# Designing a minibinder against a DUF4304 protein

Our target is a DUF4304 domain-containing protein, or one domain of it, from a Planctomycetota bacterium. Its site combines strands, loops and helices, and our 67-residue binder meets it mainly with a short strand and its third helix. Every structure and effect here is computed, by comparing predicted interfaces, and none is measured.

The target: MARDQRLDATFDGLLRVAGFLGRPPTWHRSVPVGLHVVNLRKSQFGNQYYVNFGIYVAELGDLAAPKAHQCHFNSRADVHDPADERLWKHVLDLDRPMEPEARAQSLDALLQRSLIQPLDRLRSLDDLRRAHVEGWLPGGLMTKSLRNYLDAGQVP

The starting binder: DEDDEFVFVHKGDRKKLKSLFEGAKDYIKDSKLKKLFKKVENGSLHSHEVGDFWELKDFLKKLAKKQ

In silico complex, binder last:
């Protein structure tokens, strides 16, 4: 079950506009905290795709081009809003017929709202600490090392 | 050791996943998926398993909607 080259090219174009470098399936963007990482993953269960993202904290590791699962924070673009979750799954299900240009326009809007804008709020370690303390860090998984690091930063 | 264990960012998300699994467990026959859920429950998920975790979550959500 091969990857869809049109979808890969669409993501490559949209992510490049947002300052990401690389090529399908994984892109990186340098930010003060380290790296933002985006991965367009094809499901092992069909022609469904998912957008994973991660934040690699340079103070906690030294990988030059981490994969999303190697990041200290790992999440998906679709975890915040049930309506966006449904739209993501709909648009990224390539067994569902959709005009290529309409799919690309929907992906552009979703990427901006559900991936780029959230990541733009999480560019520095101070951003991560503030989001953690205030309780709005996106849902997902983080390493125990990152959790301990963010908890320690709350000293009065 | 460079392969850190992962935990949920929000503890409530663990409870939500557990509820999703319980609602779908009678439809899951694959022992590998059951073992993966157990690892997530115990906080022993490693870096190479994170992608499979996300696919399991989506699979469980798909099964729950069929009810």
């Amino acid at each position: 079950m091969a990857r869809d080259q049109r979808l890969d090219a669409t993501f490559d174009g949209l992510l490049r506009v947002a300052g990401f470098l690389g090529r399908p399936p994984t892109w990186h963007r340098s930010v003060p905290v380290g790296l933002h990482v985006v991965n367009l993953r094809k499901s092992q269960f069909g022609n469904q795709y998912y957008v994973n993202f991660g934040i690699y904290v340079a103070e906690l590791g030294d990988l030059a081009a981490p994969k999303a699962h190697q990041c200290h924070f790992n999440s998906r673009a679709d975890v915040h809003d049930p309506a966006d979750e449904r739209l993501w799954k709909h648009v990224l299900d390539l067994d569902r017929p959709m005009e290529p240009e309409a799919r690309a326009q929907s992906l552009d809007a979703l990427l901006q709202r559900s991936l780029i804008q959230p990541l733009d709020r999480l560019r520095s370690l101070d951003d991560l600490r503030r989001a953690h303390v205030e309780g709005w860090l996106p849902g997902g998984l983080m390493t125990k090392s990152l959790r301990n690091y963010l908890d320690a930063g709350q000293v009065p | 050791d460079e392969d850190d264990e992962f935990v949920f960012v929000h503890k409530g998300d663990r409870k939500k996943l557990k509820s999703l699994f319980e609602g779908a467990k009678d439809y899951i026959k694959d022992s590998k998926l059951k073992k993966l859920f157990k690892k997530v429950e115990n906080g022993s998920l490693h870096s190479h398993e994170v992608g499979d975790f996300w696919e399991l979550k989506d699979f469980l959500k798909k099964l729950a909607k069929k009810q």

We compare each mutant with the best design so far, the reference. Replaced residues are always the binder's, and the partners they touch are the target's.

## 1. Positions 8, 10 and 47

We begin with Phe8 to Glu, His10 to Ser and Ser47 to Leu. Phe8, in the strand, rests on the target's Leu141, loop residue His10 hydrogen-bonds to the Leu137 backbone, and Ser47, in helix three, grazes His69. With these installed, we predict a far inferior binder. No reliable pose emerges, so contacts cannot tell us why.

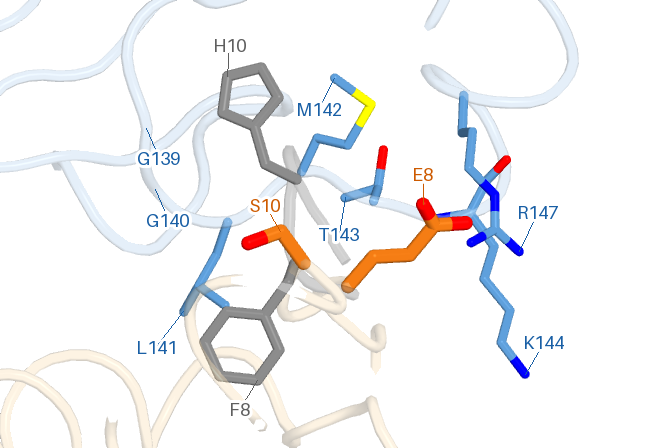
Phe8 to Glu and His10 to Ser, overlaid on the earlier pose near Gly140, Leu141 and Arg147, with old side chains gray, new ones orange and target residues blue. The close-ups each come from a single predicted structure, whose polar contacts are dashed; the discussion ignores those that don't recur across predictions.

## 2. Positions 8 and 61

Next come Phe8 to Glu, again removing the ring from Leu141, and Lys61 to Asp, removing helix three's salt bridge to Glu85. This mutant is expected to grip far more tightly, and becomes the reference.

The pose shifts. Glu8 pairs its backbone with Met142 and forms a salt bridge with Arg147, while Asp61 bridges to Lys89 and hydrogen-bonds to Tyr50. Both acids find positive partners, which probably explains their joint benefit.

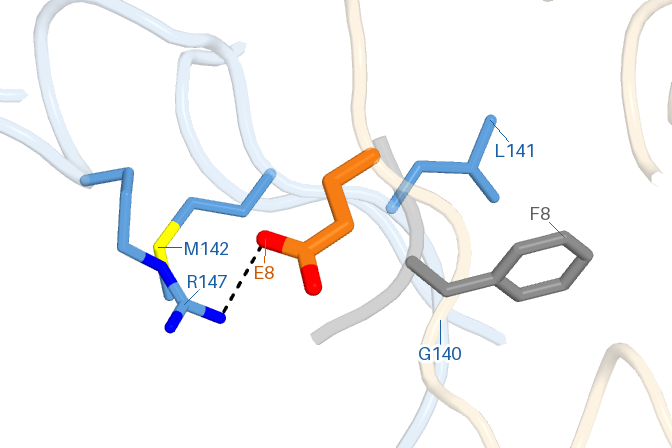
Phe8 to Glu beside Leu141, Met142 and Arg147.

## 3. Positions 8, 53 and 59

Now take Glu8 to Lys, Phe53 to Met and Phe59 to Tyr. Glu8 holds Arg147, and the helix-three rings lie against Leu141 and Phe45, respectively. The modelled association deteriorates sharply, leaving no trustworthy pose. Lysine may repel Arg147, though the other replacements could contribute.

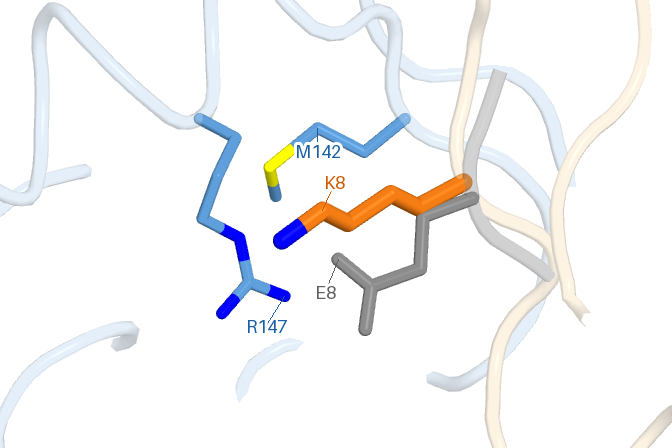
Glu8 to Lys, overlaid on the earlier pose near Met142 and Arg147.

## 4. Positions 5 and 61

Consider Glu5 to Tyr and Asp61 to Phe. Glu5, in the opening loop, hydrogen-bonds to Ser145 and the Lys144 backbone; Asp61 engages Tyr50 and Lys89. The predicted result is a much poorer binder, without a dependable pose. Bulky rings may fit these polar surroundings badly.

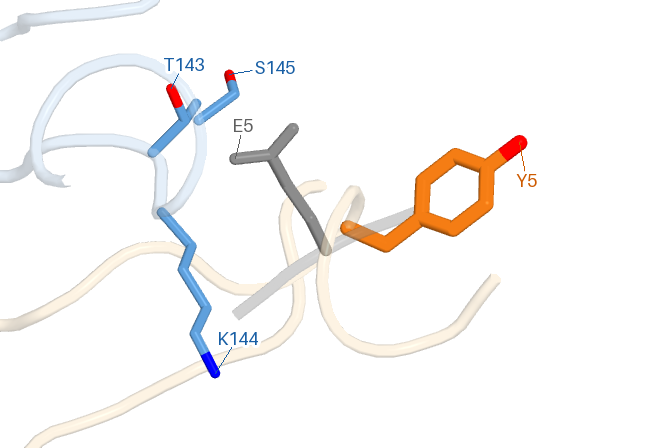
Glu5 to Tyr near Thr143, Lys144 and Ser145.

## 5. Positions 8, 54 and 62

Here we make Glu8 to Phe, Trp54 to Asn and Lys62 to Phe. Glu8 pairs with Arg147. In helix three, Trp54 hydrogen-bonds to Asn74 and covers Asn52, Ser75, Arg76 and Leu141, while Lys62 leans on Phe45. The computed grip is far looser.

Phe8 returns to Leu141 and Phe62 meets Phe45, but Asn54 reaches only Arg41. Losing both the salt bridge and the broad indole surface is the likely cost.

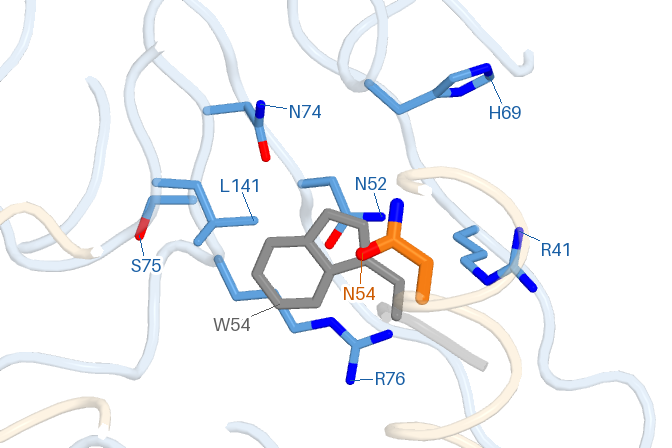
Trp54 to Asn amid Arg41, Asn74, Arg76 and Leu141.

## 6. Positions 55 and 58

Staying in helix three, we try Glu55 to Lys and Asp58 to Val. Glu55 touches Gln44, and Asp58 forms salt bridges with Arg41 and Arg76. The predicted association worsens greatly, and no convincing pose appears. Removing acids and adding a base near these arginines plausibly spoils the charge match.

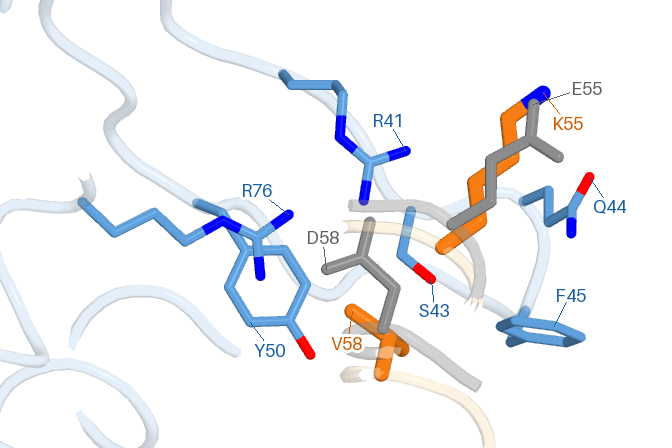
Asp58 to Val and Glu55 to Lys near Arg41, Gln44 and Arg76.

## 7. Positions 51 and 62

In the same helix come Gly51 to Asp and Lys62 to Tyr. Gly51 scarcely reaches Arg41 and His69; Lys62 lies on Phe45. Together they yield a superior binder in the prediction, and our new reference.

Asp51 forms a salt bridge with Arg41 and packs against His69, while Tyr62 keeps the Phe45 contact. The added charge pair is an attractive explanation, although the ring may help too.

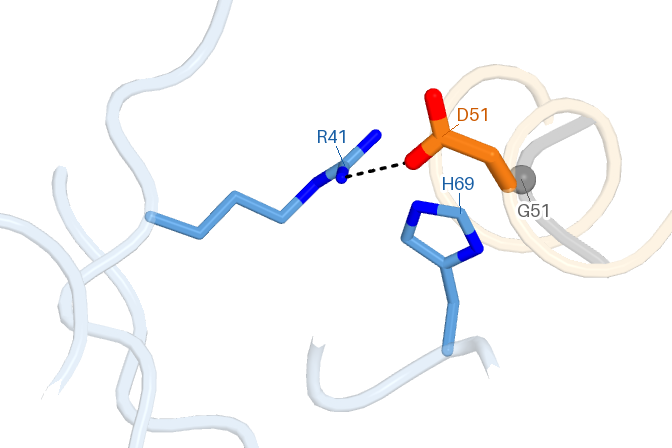
Gly51 to Asp beside Arg41 and His69.

## 8. Positions 5 and 61

What about Glu5 to Gln and Asp61 to Gln? Glu5 hydrogen-bonds to Ser145, and Asp61 holds Tyr50 and Lys89. We expect about the same grip, so the reference stays.

Gln5 keeps the Ser145 bonds. Gln61 loses the salt bridge but hydrogen-bonds to Tyr50 and Arg76. Hydrogen bonding, even without charge, may suffice here.

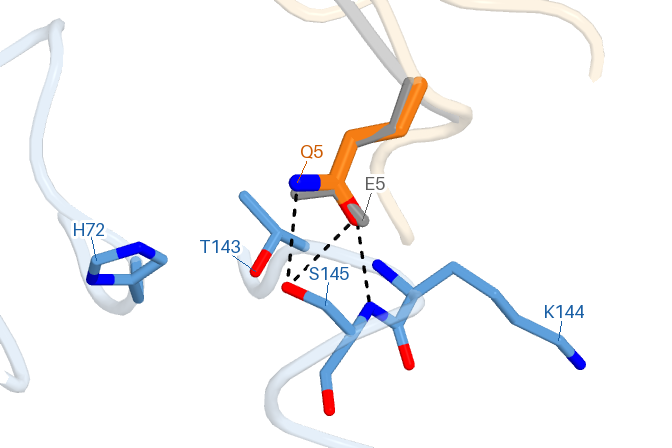
Glu5 to Gln near Thr143, Lys144 and Ser145.

## 9. Positions 5 and 59

We turn to Glu5 to Ile and Phe59 to Tyr, whose original side chains meet Ser145 and Phe45, respectively. The association deteriorates markedly in the model. Tyr59 still sits on Phe45, but Ile5 only brushes Met142 and Thr143. The lost Ser145 hydrogen bonds are the likelier cause.

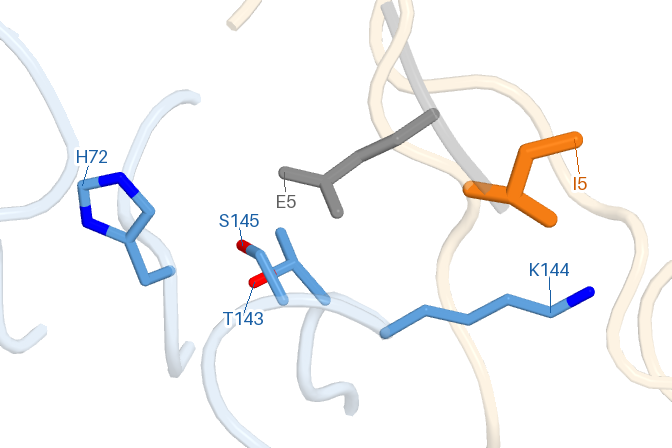
Glu5 to Ile near Thr143 and Ser145.

## 10. Positions 13 and 54

Now we combine Asp13 to Tyr with Trp54 to Asn. Asp13, in helix one, touches Gly139 and hydrogen-bonds to the Gly140 backbone; Trp54 spans the surface from Arg41 to Leu141. This binder is predicted to be far inferior.

Tyr13 adds packing on Val79 and Leu141, but Asn54 makes only glancing contacts. As in mutant 5, asparagine appears too small to replace the indole.

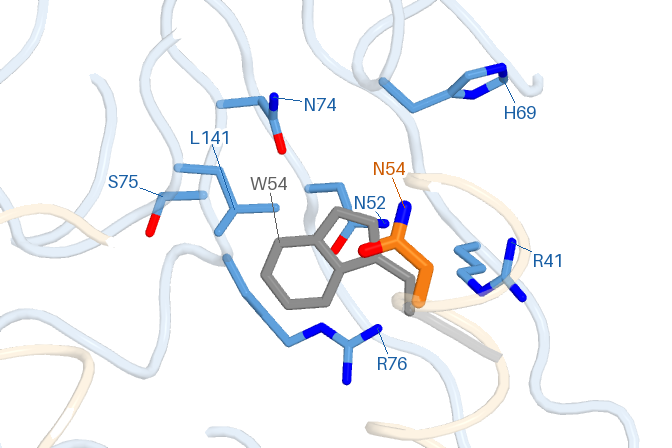
Trp54 to Asn among Arg41, Asn52, Arg76 and Leu141.

## 11. Positions 5, 8 and 13

Take Glu5 to Gln, Glu8 to Ala and Asp13 to Ser. Glu5 bonds to Ser145, Glu8 now bridges to both Lys144 and Arg147, and Asp13 bonds to Gly140. The modelled grip loosens greatly.

Gln5 switches to Lys144, while Ala8 and Ser13 hardly reach the target. Since mutant 8 tolerates Gln5, suspicion falls on the shortened side chains.

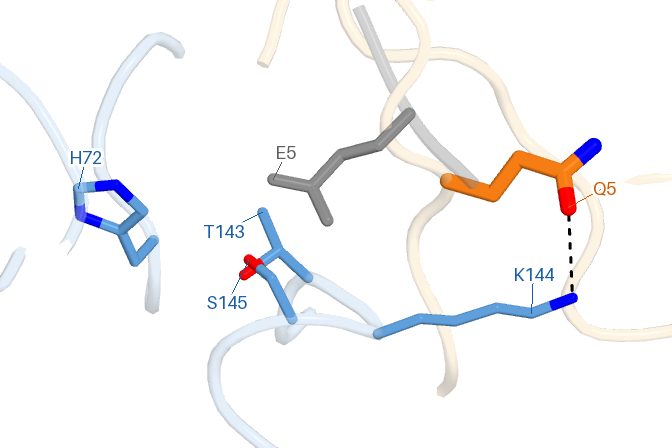
Glu5 to Gln beside Lys144 and Ser145.

## 12. Positions 7, 50 and 65

Next are Val7 to Tyr, Val50 to Asp and Lys65 to Phe. Val7, in the strand, and Val50, in helix three, both contact Leu141. Further along that helix, Lys65 engages Gln48 and Asp93. The computed association becomes much worse.

Tyr7 hydrogen-bonds to the His69 and Cys71 backbones, Asp50 trades Leu141 for a bond to Asn74, and Phe65 rests on Lys89. These contacts apparently cannot repay the lost hydrophobic packing and Asp93 salt bridge.

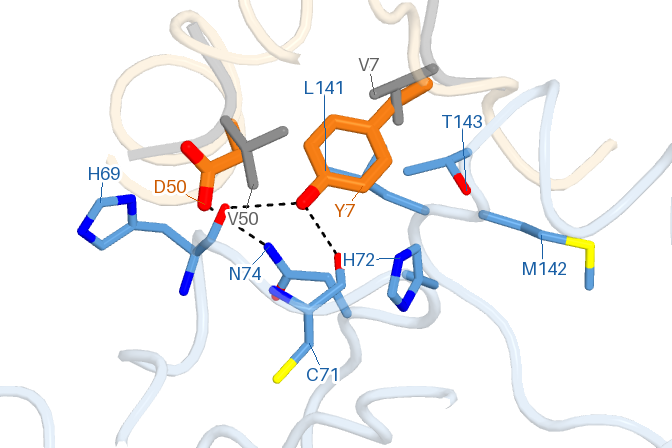
Val7 to Tyr and Val50 to Asp around His69, Asn74 and Leu141.

## 13. Positions 3 and 50

Here we have Asp3 to Val and Val50 to Ile. Asp3, in the opening loop, lies near the target's like-charged Asp62; Val50 touches His69 and Leu141. We predict an equivalent binder and keep the reference.

Val3 makes no lasting contact, while Ile50 keeps both partners and adds Asn74. There seems to be room for a slightly larger hydrophobic group.

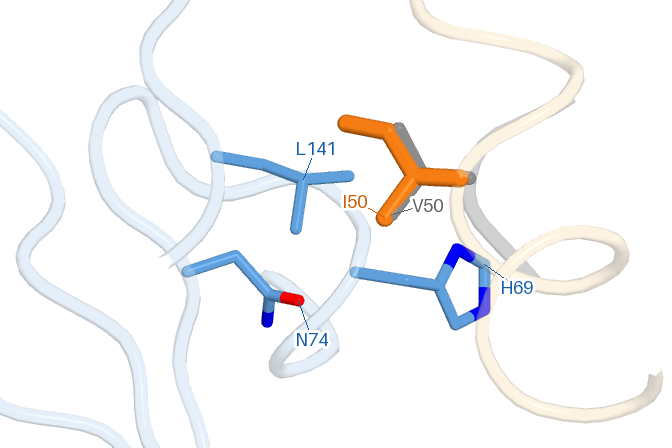
Val50 to Ile beside His69, Asn74 and Leu141.

## 14. Positions 8 and 58

Consider Glu8 to Leu and Asp58 to Gln. Glu8 pairs with Lys144 and Arg147, and Asp58 with Arg41 and Arg76. The expected grip is much looser. Leu8 offers Arg147 only a backbone hydrogen bond, and Gln58 merely hydrogen-bonds to Arg76. Charge probably matters at one or both positions.

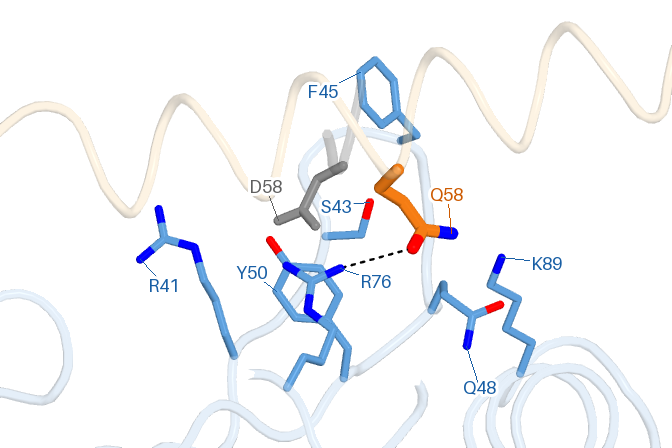
Asp58 to Gln near Arg41, Tyr50 and Arg76.

## 15. Positions 6 and 24

We try Phe6 to Glu and Ala24 to Phe. Loop residue Phe6 packs against Lys144 and pairs with its backbone; Ala24, in helix one, has no stable partner. The predicted association holds, and the reference stays.

Glu6 keeps those contacts and adds a salt bridge to Lys144, while Phe24 stays clear. Perhaps an exposed salt bridge is worth little more than the ring it replaces.

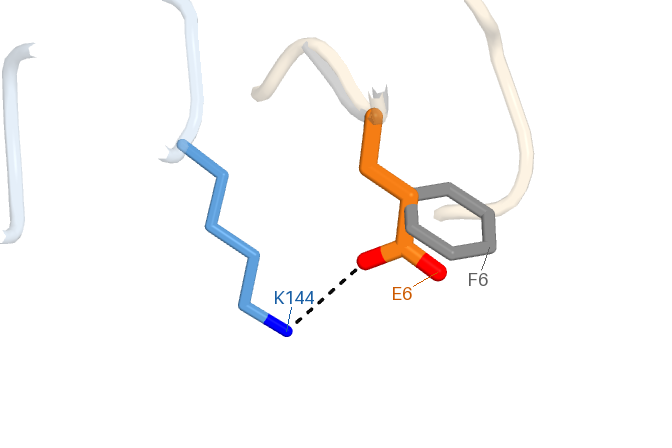
Phe6 to Glu beside Lys144.

## 16. Positions 6, 10 and 13

Now we combine Phe6 to Glu, His10 to Ser and Asp13 to Arg. Phe6 lies on Lys144, while His10 and Asp13 both touch Gly139 and hydrogen-bond to the Gly140 backbone. The prediction is a superior binder, which becomes the reference.

Glu6 bridges to Lys144, and Ser10 adds a side-chain bond to Gly140. Arg13 forms a salt bridge with Asp78, packs on Val79, and hydrogen-bonds to Ser75 and the Arg76 and Gly139 backbones. Since Glu6 shows no gain in mutant 15, Arg13, Ser10 or both probably drive this improvement.

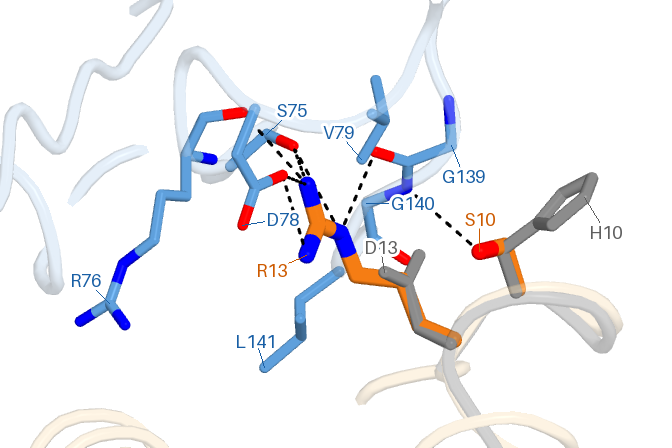
Asp13 to Arg and His10 to Ser near Ser75, Asp78 and Gly140.

## What this target wants

Our best design, mutant 16, carries the replacements from mutants 2, 7 and 16 and is predicted to bind far better than the starting binder.

Its sequence: DEDDEEVEVSKGRRKKLKSLFEGAKDYIKDSKLKKLFKKVENGSLHSHEVDDFWELKDFLDYLAKKQ

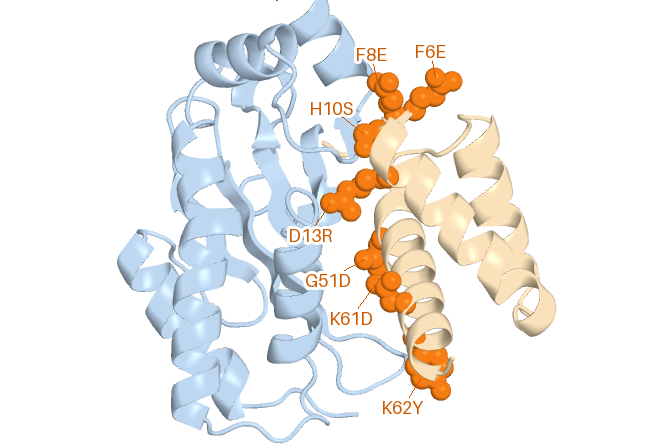
The final complex, target pale blue and binder pale orange, with side chains that differ from the start as orange spheres.

The predictions favor a binder strand paired with the target's backbone between Gly140 and Lys144, with Glu8 facing Arg147 and a hydrogen-bonding side chain at 5 beside Ser145. Along helix three, they favor acids at 51 and 58 for the target's Arg41 and Arg76, and aspartate or glutamine at 61. Basic side chains belong opposite acids: the binder's Arg13 at Asp78, and its Lys65 at Asp93.

They also favor covering the target's Leu141 with the binder's Val7, Phe53, Trp54 and a valine or isoleucine at 50, with rings at 59 and 62 against Phe45. Because replacements always come in groups, each preference is an inference. Still, the predictions warn against shrinking Trp54, removing the acid at 8 or 58, and putting hydrophobic side chains at 5 or 61.